# Binding the apolar side chains and exposed backbone of a phage tail protein

This site on a phage tail protein from Enterobacter mixes aromatic and aliphatic side chains with tyrosine hydroxyls and exposed backbone. A binder must cover the apolar surface while compensating the polar groups that it separates from water. All structures and outcomes described here are computed predictions, not laboratory measurements.

Target sequence: MGYVYRASTGGFYCDELEAVYRKAGTWPGFFVRVSDEDYRNLMEGLSQGKMIVPNKQCYPVLQERPAPSRDELIAEAEEKRRELIESALQSISVIQLKQMNGRSLTEKEVTRLNDVLDYIEALEATETDAAPDIHWPELAA

Starting 65-residue minibinder: SIPEAFLAIIERFKRRGVPGVNLMSADVVKEDGDIVIRLKVMYYLKNKLYVKEFKYKNGKLYELR

The binder meets the target through its first helix, the following loop and a sheet. Each round tests mutations on the baseline, the best design up to that point.

## The first helix

Round 1 introduces F6→V/L7→W. In the starting helix, F6 rests on target L17 and Y21, and L7 on target V20, K23 and A24. Relative to the baseline, the pair greatly weakens the predicted association. No reliable pose emerges. Valine may leave a gap, or tryptophan may crowd the target helix, but the effects cannot be separated.

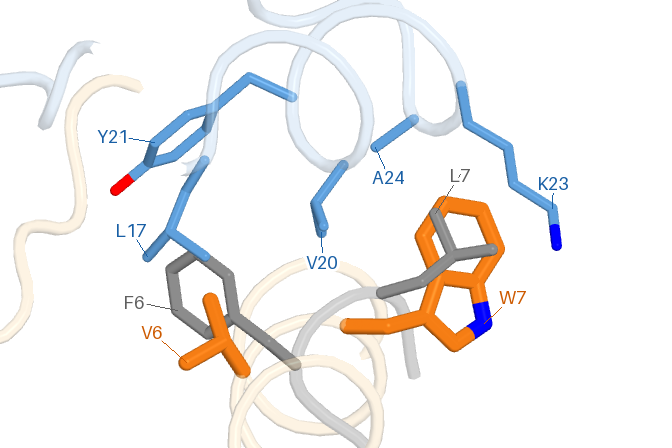
F6→V/L7→W beside target L17, V20, Y21, K23 and A24, with old side chains gray, new ones orange and target residues blue. Here and below, any dashes link polar atoms that lie close in one sampled model; the text counts only contacts that most of the models share.

Round 2 tests L7→E/E11→M, replacing the same leucine and a glutamate that grazes target A24. Given these mutations, the model expects diminished binding. It cannot place the variant with confidence. One plausible cost is putting a carboxylate where leucine covered apolar surface.

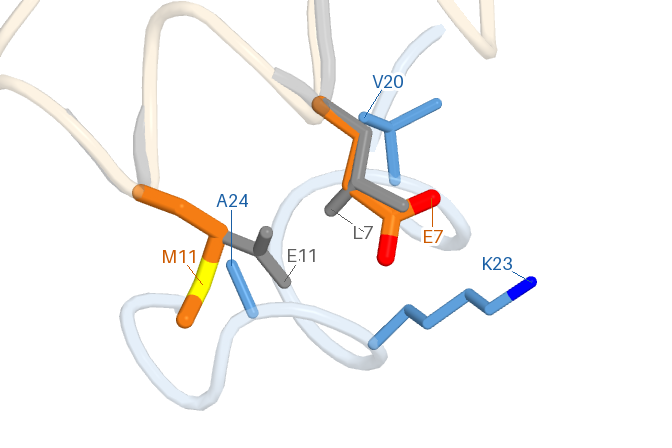
L7→E/E11→M, overlaid on the earlier design's pose, near target V20, K23 and A24.

Round 3 makes P3→K/I10→L. P3 only brushes target V20, while I10 lies against target V20, Y21, A24 and T26. As a result of the pair, predicted affinity increases, and both mutations enter the baseline. K3 and F6 now pack against target V20, and L10 keeps the isoleucine's partners except T26. The backbone of binder G20 gains a hydrogen bond to target Y13, although P19 leaves target T26 and Y44 loses its bond to the backbone of target I52. Leucine's shape or lysine's long aliphatic stem may seat the helix better.

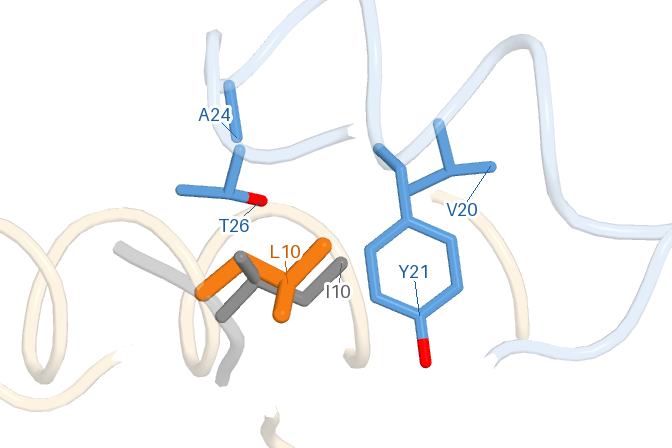
I10→L with target V20, Y21, A24 and T26.

Round 4 applies K3→S/L10→I to those same positions, both in contact with target V20. In terms of predicted binding, this is a large step backward from the baseline. S3 scarcely reaches V20, and binder I10 and P19 return to target T26. F6 loses target V20, and G20 its bond to target Y13. The reversal supports the value of K3 and L10 together without showing which matters more.

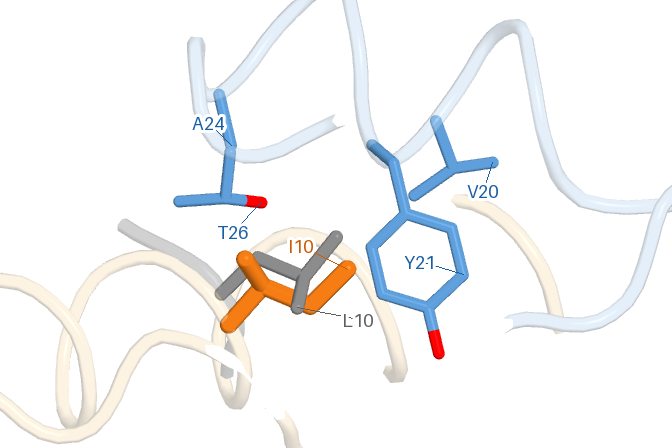
L10→I beside target V20, Y21, A24 and T26.

## The sheet and its neighbors

Round 5 introduces M24→L/E63→F. M24, on the first strand, lightly touches target M43, while E63, on the fourth, has no persistent target contact. Relative to the baseline, the pair strengthens the modelled association, and both are carried forward. L24 only skims target Y39 and M43, and F63 has no steady partner. Binder M42 gains contact with target F12, while F6 loses target V20. The new side chains' own contacts do not explain the gain, which may be indirect.

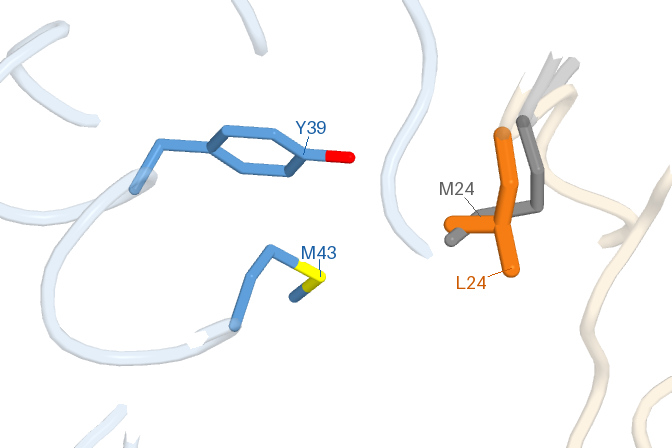
M24→L near target Y39 and M43.

Round 6 tests K14→R/M42→Y. K14, in the helix, bonds to the backbone of target A24 and lies on T26; M42, on the second strand, sits against target F12, M43 and L46. Given this pair, the model expects sharply diminished binding. Y42 keeps the methionine's partners, but R14 only grazes target A24, G25 and T26, and the binder shifts. Binder V21 loses its hydrogen bond to target Y21, L23 leaves target L17, and N22 trades its bond to target Y39 for one to the F12 backbone. Either larger side chain could cause this displacement.

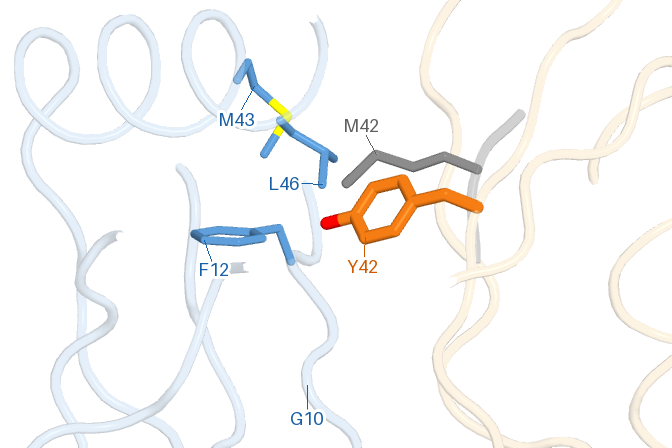
M42→Y with target G10, F12, M43 and L46.

Round 7 makes N22→F/K48→H. N22, on the first strand, touches target F12 and hydrogen-bonds to Y39; K48, on the third, has no stable target contact. As a result of these mutations, computed affinity decreases. F22 spreads over target Y3, F12, Y13 and Y39, H48 brushes target R65 and E76, and binder R12 and R16 form salt bridges with target glutamates. However, the Y39 bond disappears, as do the binder loop's contacts with target T9 and Y13. The added contacts apparently fail to repay those losses.

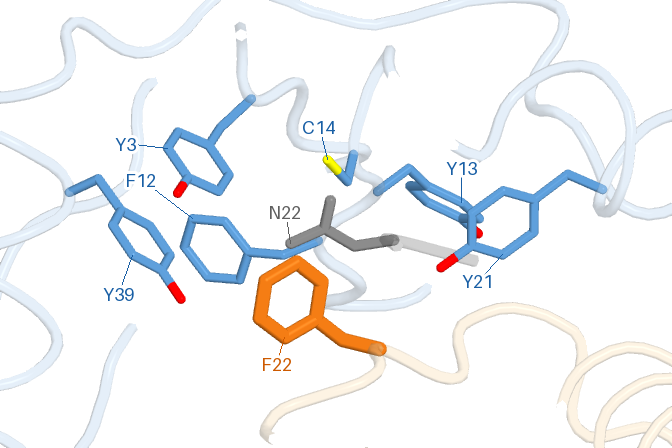
N22→F among target Y3, F12, Y13 and Y39.

## Helix, loop and sheet around the target's aromatic residues

Round 8 applies F6→W/L10→P to two helix residues that share target Y21, with F6 also covering target L17 and L10 covering target V20 and A24. In terms of expected binding, the pair falls far behind the baseline. No dependable pose is found. Proline lacks an amide hydrogen and probably disrupts the helix, although tryptophan's bulk may also contribute.

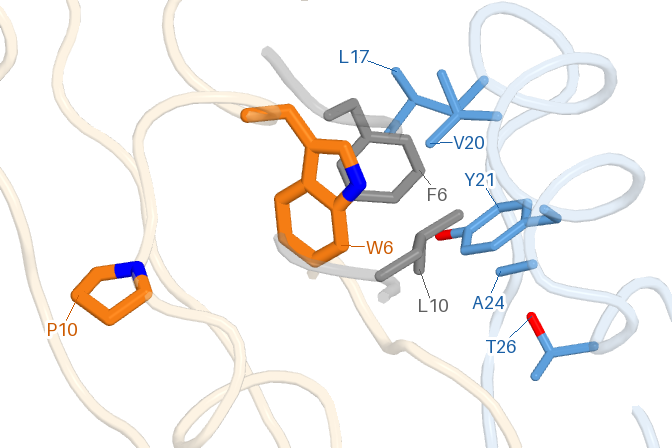
F6→W/L10→P with target L17, V20, Y21, A24 and T26.

Round 9 introduces G20→Y/M42→E. G20 supplies the loop's backbone bond to target Y13, and M42 covers target F12, M43 and L46. Relative to the baseline, these mutations severely weaken the predicted association. The binder's placement becomes uncertain. The loop may need glycine's small size and conformational freedom, and glutamate would be costly to bury in an apolar patch.

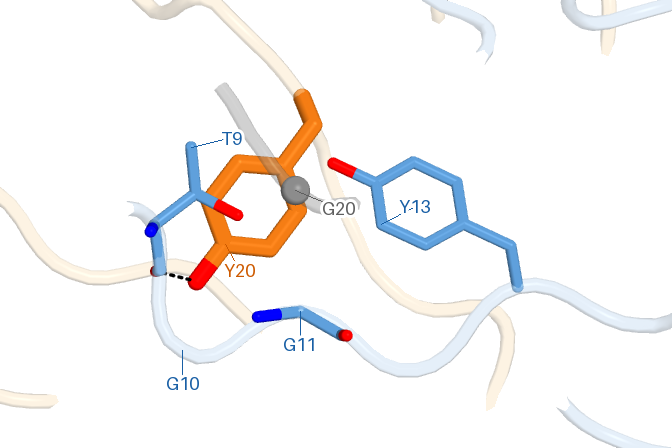
G20→Y beside target T9, G10, G11 and Y13.

Round 10 tests Y44→E alone. In the current baseline, this second-strand tyrosine lies on target G10 and again bonds to the backbone of target I52. Given the mutation, the model expects reduced binding. E44 retains the G10 contact but lacks the hydrogen bond. Glutamate is shorter, charged and normally unable to donate a side-chain hydrogen bond. Because the I52 bond comes and goes among baselines, losing the ring may matter as much.

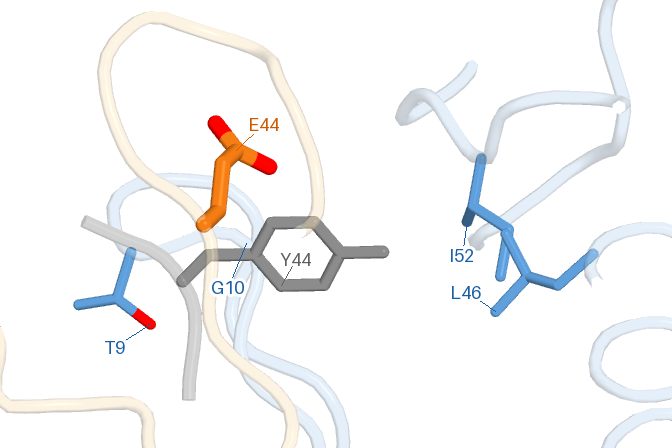
Y44→E with target T9, G10, L46 and I52.

Round 11 makes L7→E/N22→L, replacing the leucine on target V20, K23 and A24 and the asparagine bonded to target Y39. As a result, predicted affinity decreases steeply. E7 forms a salt bridge with target K23 but leaves A24. L22 touches target Y3, F12, Y13, C14 and Y39 without a hydrogen bond, and binder M42 loses target F12 and L46. As in rounds 2 and 7, the result is consistent with a preference for an apolar residue at binder position 7 and a polar one at 22, though neither is tested alone.

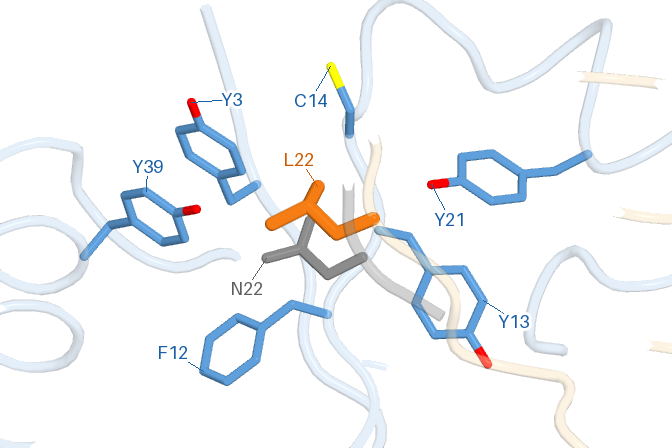
N22→L among target Y3, F12, Y13, C14 and Y39.

Round 12 applies F6→L/Y44→R, removing one ring from target L17 and Y21 and another from target G10 and I52. In terms of modelled binding, this is a major setback from the baseline. No trustworthy pose is available to interpret. Leucine may cover less surface than phenylalanine, and flexible, charged arginine may substitute poorly for tyrosine.

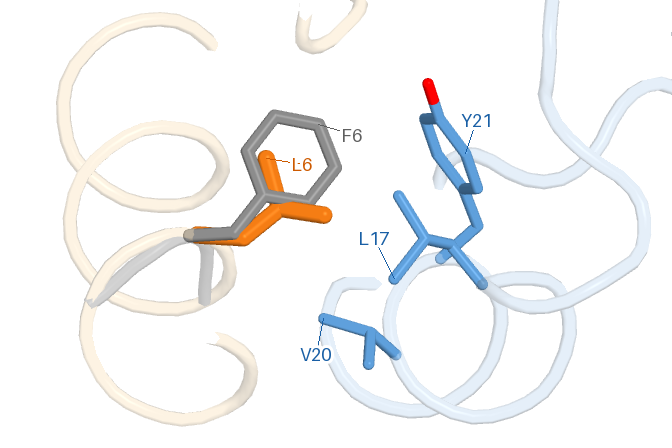
F6→L, overlaid on the earlier design's pose, beside target L17, V20 and Y21.

## The loop and the flanking apolar contacts

Round 13 introduces P19→D at a loop proline that rests on target T9. Relative to the baseline, the mutation strengthens the predicted association, and it is retained. D19 preserves the T9 contact and adds a hydrogen bond to target Y13. The gain belongs to this single mutation, probably because a carboxylate is a good acceptor for a tyrosine hydroxyl.

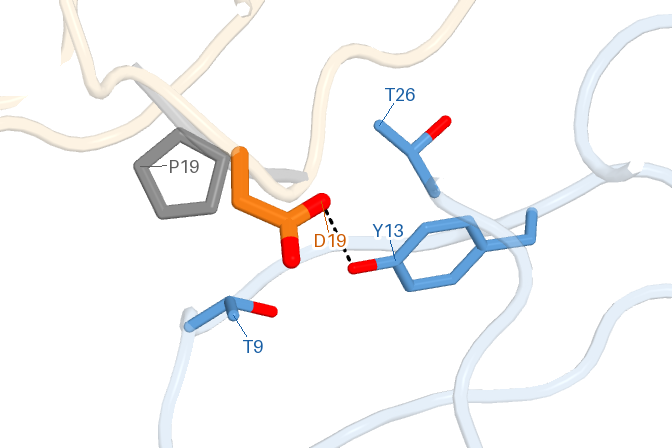
P19→D with target T9, Y13 and T26.

Round 14 tests L10→A, shortening the helix side chain that covers target V20, Y21 and A24. Given this mutation, the model expects greatly diminished binding. A10 makes only glancing contact with target A24. Binder D19 also moves onto target T26, losing both T9 and the Y13 bond. Leucine therefore appears to supply hydrophobic packing and to help position the neighboring loop.

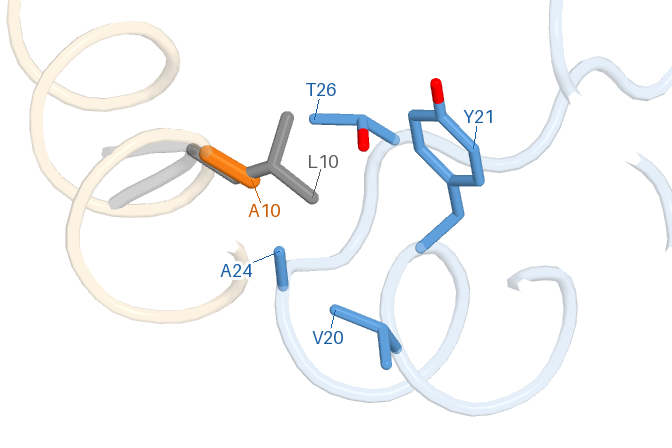
L10→A beside target V20, Y21, A24 and T26.

Round 15 makes L10→P/D19→I, replacing that same leucine and the aspartate that engages target T9 and Y13. As a result of the pair, computed affinity drops sharply. The model settles on no convincing pose. Proline may distort the helix, as proposed for round 8, and isoleucine's side chain cannot accept a hydrogen bond.

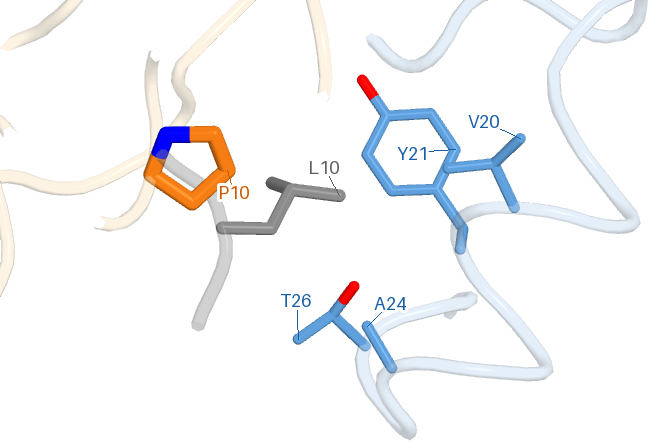
L10→P with target V20, Y21, A24 and T26.

Round 16 applies D19→Y/M42→F to the aspartate on target T9 and Y13 and the methionine on target F12, M43 and L46. In terms of predicted binding, the pair is a long step backward from the baseline. Y19 bonds to target Y13 through its backbone and lies on T26 instead of T9. F42 keeps target F12 and M43 but loses L46. Rigid rings may fit these positions less well than compact aspartate and flexible methionine.

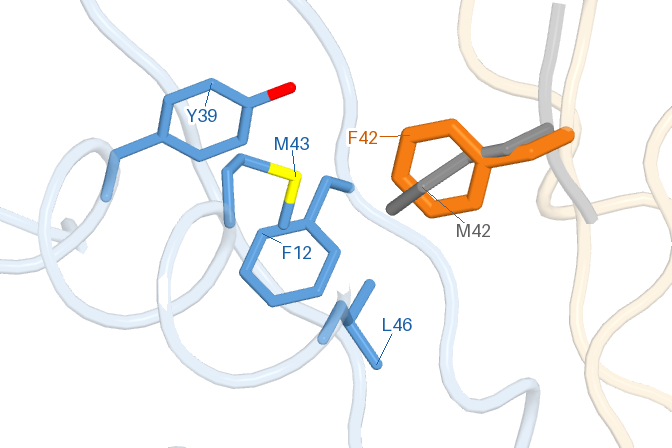
M42→F with target F12, Y39, M43 and L46.

## The whole interface

The best design is the baseline from round 13, which carries P3→K/I10→L/P19→D/M24→L/E63→F. It is predicted to bind far better than the starting design, and its interface is modelled with confidence.

Final sequence: SIKEAFLAILERFKRRGVDGVNLLSADVVKEDGDIVIRLKVMYYLKNKLYVKEFKYKNGKLYFLR

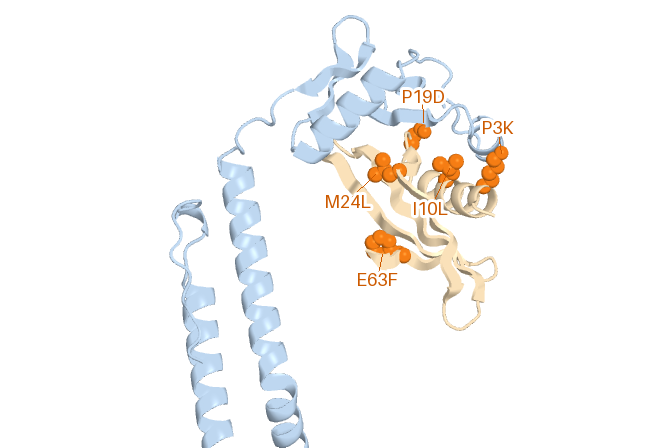
The final complex, with the target pale blue, the binder pale orange and side chains that differ from the start as orange spheres.

The predictions favor an apolar helix face of F6, L7 and L10 against target L17, V20, Y21 and A24, with the clearest evidence for a leucine-sized side chain at binder position 10. Lysines flank this face, K3 packing on target L17 and V20 and K14 bonding to the backbone of target A24. In the binder loop, they favor a compact acceptor at 19 and glycine at 20, both bonded to target Y13, with the V21 backbone bonded to target Y21.

On the sheet, the favored pattern is a small polar N22 bonded to target Y39, a flexible apolar M42 across target F12, M43 and L46, and tyrosine rather than glutamate at 44. Binder L23 and L49, never varied, cover target L17 and L46, respectively. L24 and F63 help as a pair despite little direct contact.

The predictions argue against truncating binder position 10. Less certainly, because the evidence comes from paired mutations, they disfavor proline at 10, replacing F6 or K14, charge at 7, 42 or 44, and aromatic rings at 19, 20, 22 or 42. Overall, they favor keeping the apolar packing and the hydrogen bonds to the target's tyrosines over adding contacts at their expense.